Side-chain substitutions in a nanobody against tomato ribonuclease LX

Target, intracellular ribonuclease LX (RNALX) of Solanum lycopersicum: SQDFDFFYFVQQWPASYCDTRRSCCYPTTGKPDEDFSIHGLWPNYKDGKWPQNCDRESSLDESEFSDLISTMEKNWPSLACPSSDGLKFWSHEWLKHGTCSALNQHAYFQTALDFKTKSNLLQNLNNAGIKPRNGDYYGVESIKKAIEKGVGHTPFIECNVDSQGNHQLYQVYLCVDSSASKFIDCPIFPHGGKCGSKIEFPSFSTNDDHDEF

Starting nanobody: DVQLVESGGGLVQPGGSLRLSCVASGFTFSSYAMGWVRQAPGKGLEWVSDISSGGSTGYADSVKGRFAISRDNAKNTLYLQMNRLKPEDTAVYYCAKEYDSSGWYYPDAFDIAGQGTQVTVSS

Co-folded model of the target and the binder:
């Protein structure tokens, strides 16, 4: 039984994933677009606890979502090293989170793709003059307001730290109702996030030292 | 394959102490953040504590000041010192390894791989 209260829908900024001391590896399909990409769609309880691995026997079956693979390669890339396709990452997200969602594999992946489109994060930020640009800083509250204006719900902003020690926009959390039909106000926000009042929004660069090819 | 083997649980009275251990293999232990999550009977998983590869620690509010996480990279071992235990700490405790996407926020930040160790706090 998958009795949960809501989903976190989480997107990450690839440049912020890649410019830390750990670096990253581009997928075999090439460098991701300069856009937010899907991290996952995660069942949660409103008390801050969560389920996971709700069916350890339900392995990823590519034939169940083969029509989505092209779109997922673009919108749900893996940046883990060594370079590969997305199947290992998608298998992790399915086994850990998707099996608890009450959705089948096709519906699970399709739903996350639909919510990325609906959230329209990069455009919503751009409409407020917030654009990826190395060396520029943006107010965290301005980022939240730009997204809220477009989506109708306040996001949670997670920051990470680049190799120079600067805080930057890393992940954006939005909440989705338990039937996976619409964005909702988050019943609870995640712990941490460690953003200062102003943070970077980095661009991608071909001269990044996070390339390992 | 990643292996995480938890131990040190047991039955203890309220106010008592336990020290949990987790022996890791199958990956470069010193390169990853590690953590503890717990699951009380009939409840979801709950983040307890984590420690970065560089030794920076974090704690859930419910355990701050009572629990202390540490690691010994030479022994590939993670520890959780639990003091002033309460009945509310009763749970299976799992050792968790940082997932490569480097998020620090649950539920996706850390993966469990072991069977856990039972902690029961009862008078």
């Amino acid at each position: 039984s998958q009795d949960f209260d809501f989903f976190y829908f989480v997107q990450q900024w690839p440049a912020s994933y890649c410019d830390t001391r750990r670096s990253c590896c581009y997928p075999t399909t090439g460098k991701p677009d300069e856009d937010f990409s899907i991290h996952g769609l995660w069942p949660n309880y409103k008390d801050g606890k969560w389920p996971q691995n709700c069916d350890r026997e339900s392995s990823l079956d590519e034939s169940e979502f083969s029509d989505l693979i092209s779109t997922m390669e673009k919108n749900w890339p893996s940046l883990a090293c060594p370079s590969s396709d997305g199947l290992k990452f998608w298998s992790h997200e399915w086994l850990k989170h998707g099996t608890c969602s009450a959705l089948n594999q096709h519906a699970y992946f399709q739903t996350a793709l639909d919510f990325k489109t609906k959230s329209n994060l990069l455009q919503n930020l751009n409409n407020a003059g917030i654009k990826p640009r190395n060396g520029d800083y943006y107010g965290v509250e301005s980022i939240k307001k730009a997204i809220e204006k477009g989506v109708g719900h306040t996001p949670f902003i997670e920051c990470n730290v680049d190799s120079q020690g600067n805080h930057q926009l890393y992940q954006v959390y939005l909440c989705v109702d338990s039937s996976a039909s619409k964005f909702i106000d988050c019943p609870i926000f995640p712990h941490g996030g460690k953003c200062g009042s102003k943070i970077e929004f980095p661009s991608f660069s071909t001269n990044d030292d996070h390339d390992e090819f | 394959d990643v292996q995480l083997v938890e131990s040190g649980g047991g039955l203890v009275q309220p106010g008592g102490s336990l020290r949990l251990s987790c022996v890791a293999s199958g990956f470069t232990f010193s390169s990853y953040a590690m953590g503890w999550v717990r699951q009380a009977p009939g409840k979801g998983l709950e983040w307890v504590s984590d420690i970065s590869s560089g030794g920076s620690t974090g704690y859930a509010d419910s355990v701050k000041g009572r629990f202390a996480i540490s690691r010994d990279n030479a022994k590939n071992t993670l520890y959780l010192q639990m003091n002033r235990l309460k009945p509310e700490d009763t749970a299976v405790y799992y050792c968790a390894k940082e997932y490569d996407s480097s998020g620090w926020y649950y539920p996706d930040a850390f993966d469990i791989a072991g069977q856990g160790t039972q902690v029961t706090v009862s008078s």

The site includes target H39, W42, H92, K96 and H97, which meet the nanobody's long third binding loop (CDR3). Nearby, target W50 lies against binder framework residues V37, L45 and W47. Numbering is sequential along each chain, with no antibody scheme applied.

All structures and changes in binding here are computed, not measured. Each trial modifies the reference, meaning the best design so far.

Does D100->Y/S101->D/G103->S/W104->G leave the target bound more firmly than the starting design does? Yes, more firmly, by prediction. Binder D100 had a backbone hydrogen bond to target Y17; the larger Y100 lies against target Y17 and H39 and hydrogen-bonds to Q12. Binder S103 reaches target N160, and G104 makes a backbone hydrogen bond to target E158, while D101 loses the serine's bonds. A ring with a polar tip plausibly suits the surroundings of position 100, though no substitution is isolated. All four enter the reference.

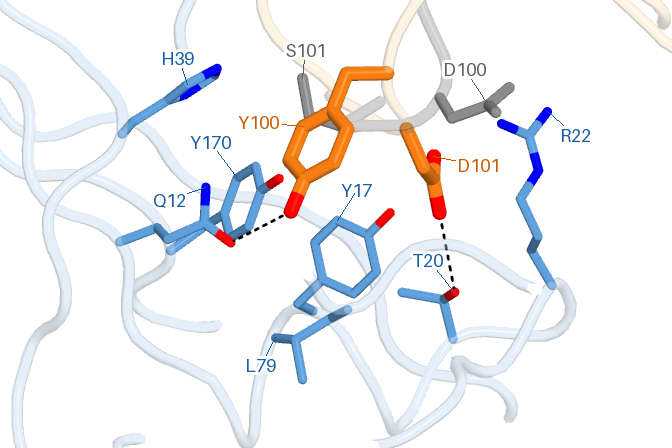
Binder D100->Y/S101->D near target Q12, Y17, H39 and Y170, with old side chains gray, new ones orange and target residues blue. Dashes in these pictures mark polar contacts in a single prediction; the text goes by what most predictions agree on, which may be fewer bonds.

Does S103->G/G104->Y weaken or strengthen binding? It weakens predicted binding. Binder Y104 keeps the backbone bond to target E158 and spreads over target F156 and P190 through G193, while position 103 loses target N160. The added contacts do not explain the decline, and the reference stays.

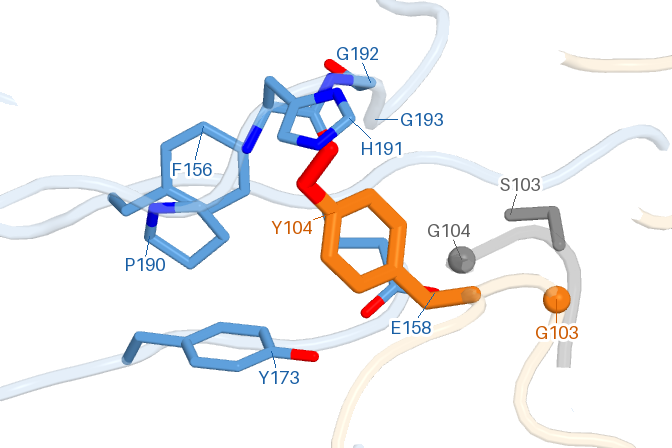
Binder S103->G/G104->Y beside target F156, E158 and P190 through G193.

Does Y100->D/D101->F/S102->W compromise binding relative to the reference? No, it is predicted to match it. Binder position 100 gives up its bond to target Q12 and its ring packing, but F101 settles against target A80 and F89, and W102 against target Y170. The new aromatic contacts may offset the lost ones. None of these substitutions is kept.

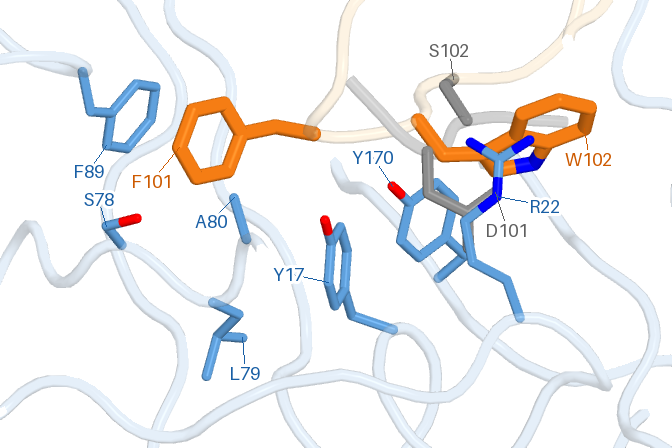
Binder D101->F/S102->W near target A80, F89 and Y170, with the old binder laid onto the new pose.

Should S31->E/D101->G/Y105->W go into affinity maturation? Yes; it seems to boost modelled binding. Binder E31 gains a backbone hydrogen bond to target R22, and G101 gains one to target Y170, which the aspartate only skimmed. Where Y105 grazed target H191, the broader W105 rests on target W50 and H191. Better packing and a more flexible loop may both help, but the credit belongs to the set, which joins the reference.

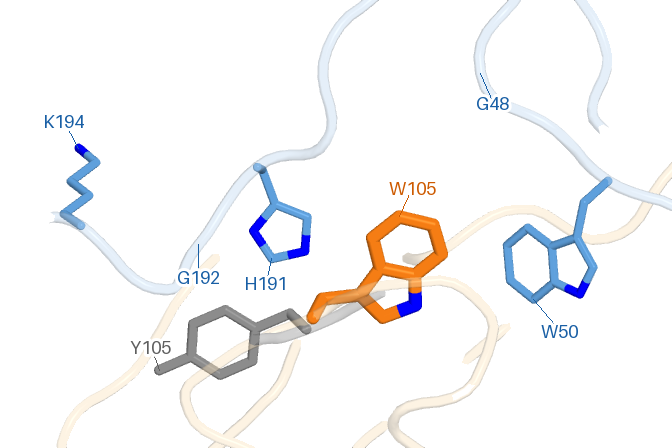
Binder Y105->W beside target W50, H191 and G192.

Does G104->Y alone make this nanobody a weaker binder? Yes, a weaker one in the prediction. The glycine only brushed target G193, and the tyrosine only brushes target K194. Meanwhile, binder W105 loses target W50, and Y106 loses target W42 and E158. Despite some gains elsewhere, the ring may unsettle its neighbours in this crowded loop. It is not retained.

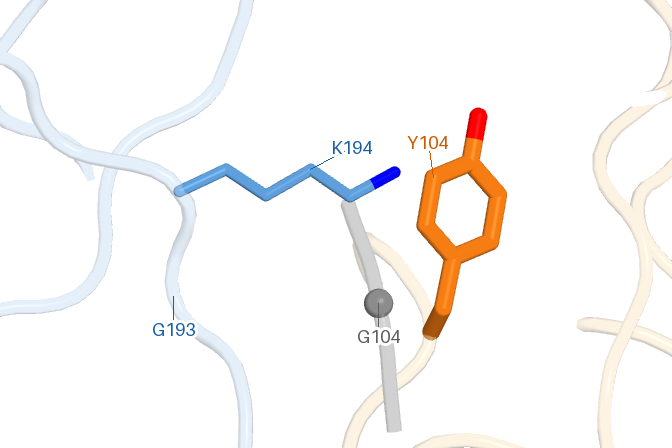
Binder G104->Y near target G193 and K194.

Is the target held more firmly after K64->E? No, just as firmly, as computed. Neither side chain makes a lasting target contact, which probably explains why reversing the charge matters little. The reference is unchanged.

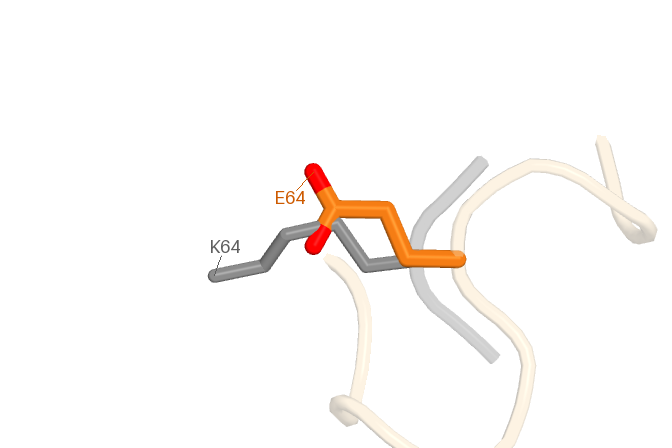
Binder K64->E, with no target residue close enough to draw.

Is binding weakened or strengthened by D50->Y/G104->Y? Neither; predicted binding is steady. Binder position 50 has no stable target contact before or after. Y104 now hydrogen-bonds to target R22, while W105 leaves target W50 and H191. Since G104->Y alone fares worse, D50->Y appears to compensate, perhaps indirectly through loop shape. The reference stands.

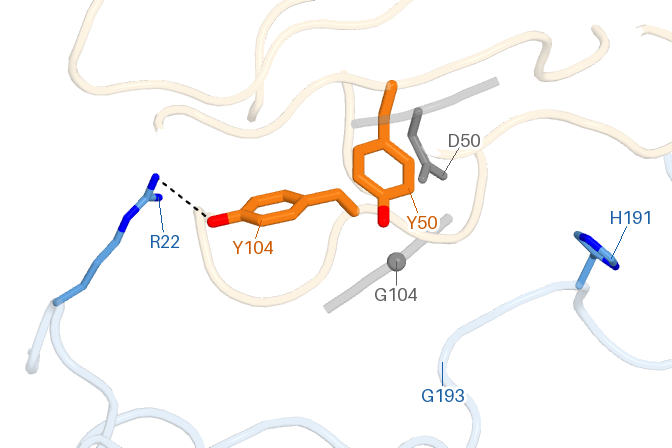
Binder D50->Y/G104->Y with target R22, H191 and G193.

Is binding compromised by Y106->T/A109->S? No, it matches the reference in the model. Binder Y106 lay against target H39, W42, E158 and Y173, of which threonine keeps only Y173. Position 109 stays out of steady contact, and binder Y99 and Y100 gain packing. The ring at 106 thus looks dispensable, although this pair is not carried forward.

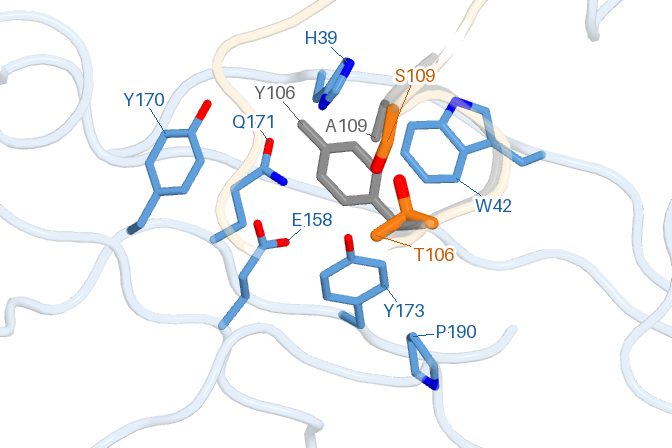
Binder Y106->T/A109->S with target H39, W42, E158 and Y173.

Does S103->G/G104->Y, made on the present reference, belong in affinity maturation? No; it seems to undermine predicted binding. Binder S103 hydrogen-bonded to target E158 and the backbone of C159, and rested against target N160 and Y170. Glycine gives up this hold, while Y104 reaches target G192 and G193. Binder Y100 also loses target H39 and F89. Because G104->Y is unfavorable by itself here, the missing serine cannot be assigned the blame. The pair is dropped.

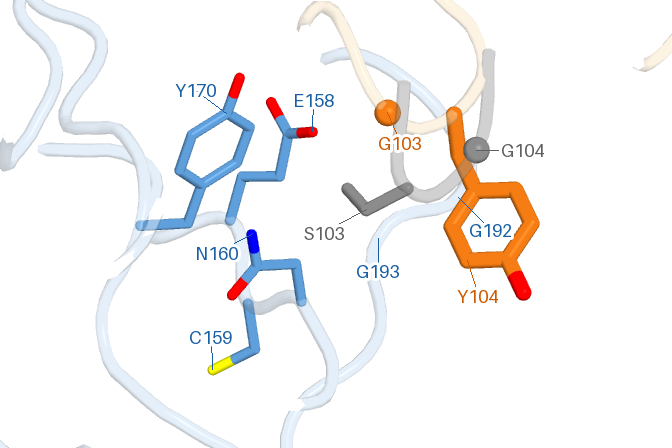
Binder S103->G/G104->Y near target E158, C159, N160, G192 and G193.

Would D50->Y/K64->E/G104->Y/Y106->S make the nanobody a weaker binder? Not weaker; it is in fact predicted to be stronger. Binder Y50, E64 and Y104 make no persistent target contact, and S106 keeps only target W42 of the tyrosine's partners. The visible gain is at binder W105, which leaves target W50 and picks up target F156, E158 and P190. A smaller neighbour at 106 may let the tryptophan settle onto this partly nonpolar patch, though no variant isolates that effect. All four substitutions pass into the reference.

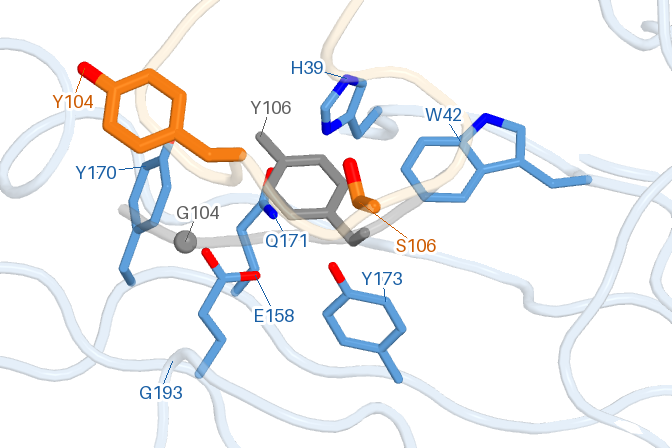
Binder G104->Y/Y106->S with target H39, W42, E158 and Y173.

Does S103->G/S106->T/A109->S give a firmer hold on the target? No, the predicted hold is slightly less firm. Binder position 103 loses hydrogen bonds to target E158 and Q171, T106 merely grazes target W42, and position 109 loses a faint touch on target K96. Binder W105 also parts from target F156, E158 and P190, which may contribute to the small decline. The reference is retained.

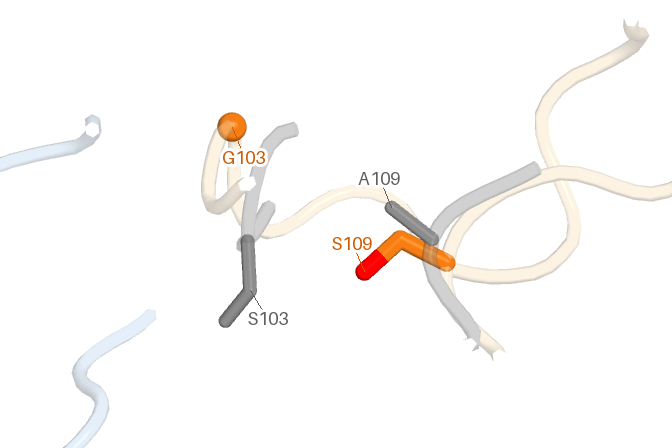
Binder S103->G/A109->S, with the old binder laid onto the new pose and no target residue close enough to draw.

Does S106->T by itself weaken or strengthen binding? Neither; computed binding holds steady. Threonine sits against target W42 as serine did, although binder W105 loses target F156. Either small hydroxyl side chain seems to fit, and serine stays.

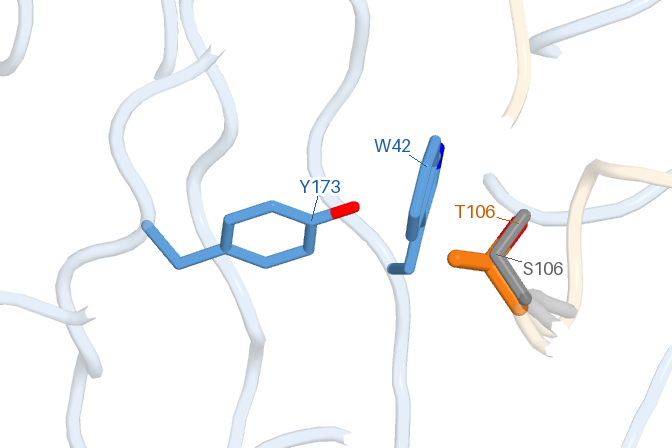
Binder S106->T beside target W42 and Y173.

Does S103->G/S106->T compromise binding? No, it is expected to equal the reference. Binder G103 cannot make the serine's side-chain bonds to target E158 and Q171, so those bonds appear expendable here. Position 106 shifts from target W42 to Y173, and W105 keeps target E158 and P190. This variant differs from the slightly worse triple only in keeping A109, suggesting a mild preference for alanine in this setting. The pair is not adopted.

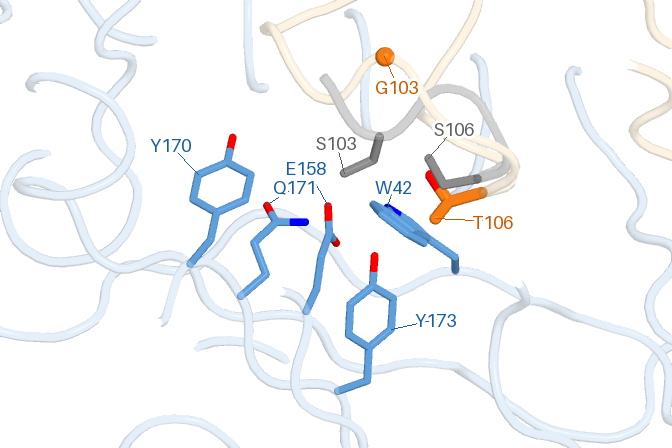
Binder S103->G/S106->T with target W42, E158, Q171 and Y173.

Should G101->S/S103->G/S106->T go into affinity maturation? It is optional; predicted binding seems unaffected. Binder S101, like glycine, only skims target R22 and Y170. G103 trades the serine's bonds for a backbone-to-backbone bond with target G193, and T106 meets target Y173. Binder Y104 gains packing as Y100 and W105 lose some, perhaps an even exchange. The reference remains.

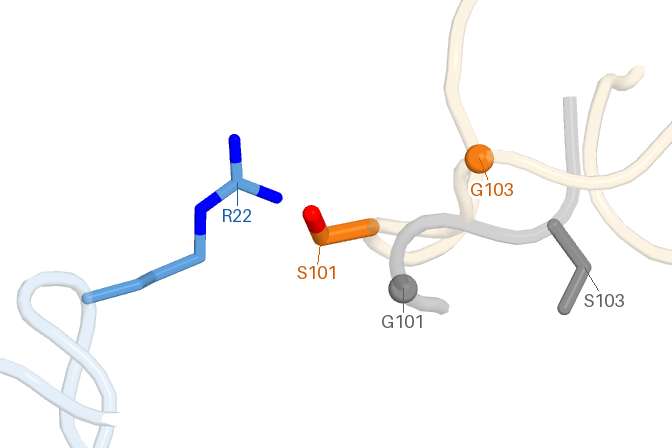
Binder G101->S/S103->G near target R22, with the old binder laid onto the new pose.

Does G101->D/S103->G/S106->T make a weaker binder? Probably yes, by prediction. Binder D101 leans on target R22 without forming a salt bridge, G103 loses the serine's bonds, and T106 meets target Y173. Binder W105 slips off target F156, E158 and P190. Glycine and serine at 101 are both tolerated with the same companion substitutions, so aspartate is the likely cause, perhaps by shifting the loop. The set is not kept.

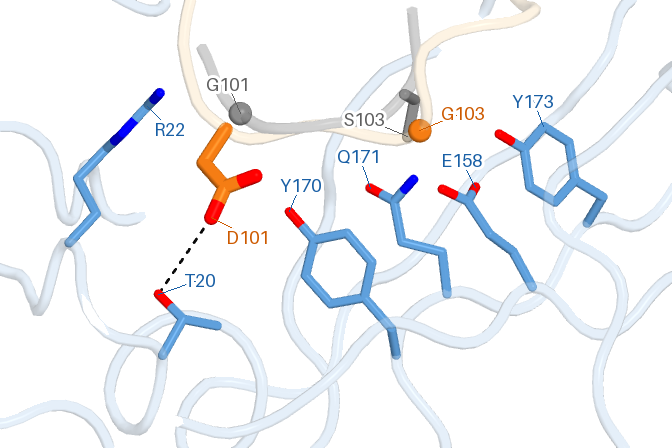
Binder G101->D/S103->G near target T20, R22, E158 and Y170.

The best design overall comes from the tenth trial and is predicted to bind far better than the start, with a confidently modelled interface. It carries S31->E/D50->Y/K64->E/D100->Y/S101->G/G103->S/W104->Y/Y105->W/Y106->S.

Final nanobody: DVQLVESGGGLVQPGGSLRLSCVASGFTFSEYAMGWVRQAPGKGLEWVSYISSGGSTGYADSVEGRFAISRDNAKNTLYLQMNRLKPEDTAVYYCAKEYYGSSYWSPDAFDIAGQGTQVTVSS

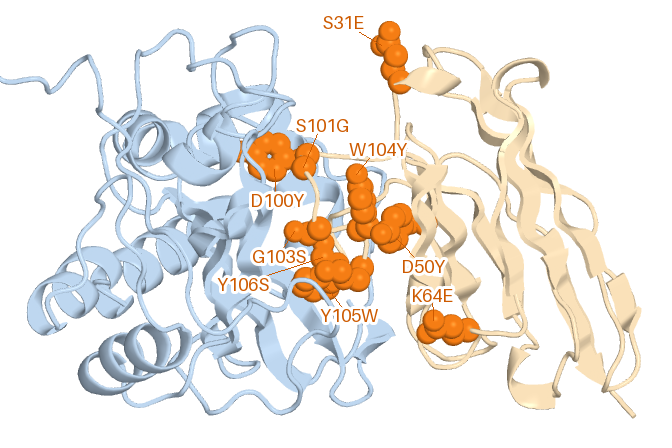
The whole final complex, with the target pale blue, the binder pale orange and side chains that differ from the start as orange spheres.

For this target, the predictions favor aromatic side chains at selected CDR3 positions. Binder Y100 lies among target Y17, H39, A80 and F89 and bonds to Q12, while W105 covers target F156, E158, Y173 and P190 through G193. Both arrive with other substitutions, so their individual worth is inferred. Around them, small residues suit the binder: glycine or serine at 101, serine or glycine at 103, serine or threonine at 106, and perhaps alanine at 109.

The rest of the modelled interface rests on binder residues that are never varied. L45 and W47 offer nonpolar surface to target W50, and P107 fits against target W42 and W50. Acidic E98 and D111 pair with target R22 and K96 respectively, and D108 hydrogen-bonds to target H39 and H97.

The predictions lean against aspartate at binder 101 in the final loop, and against tyrosine at 104 unless D50->Y accompanies it. They favor a loop whose large and small side chains fit together, since added contacts alone do not reliably improve a design.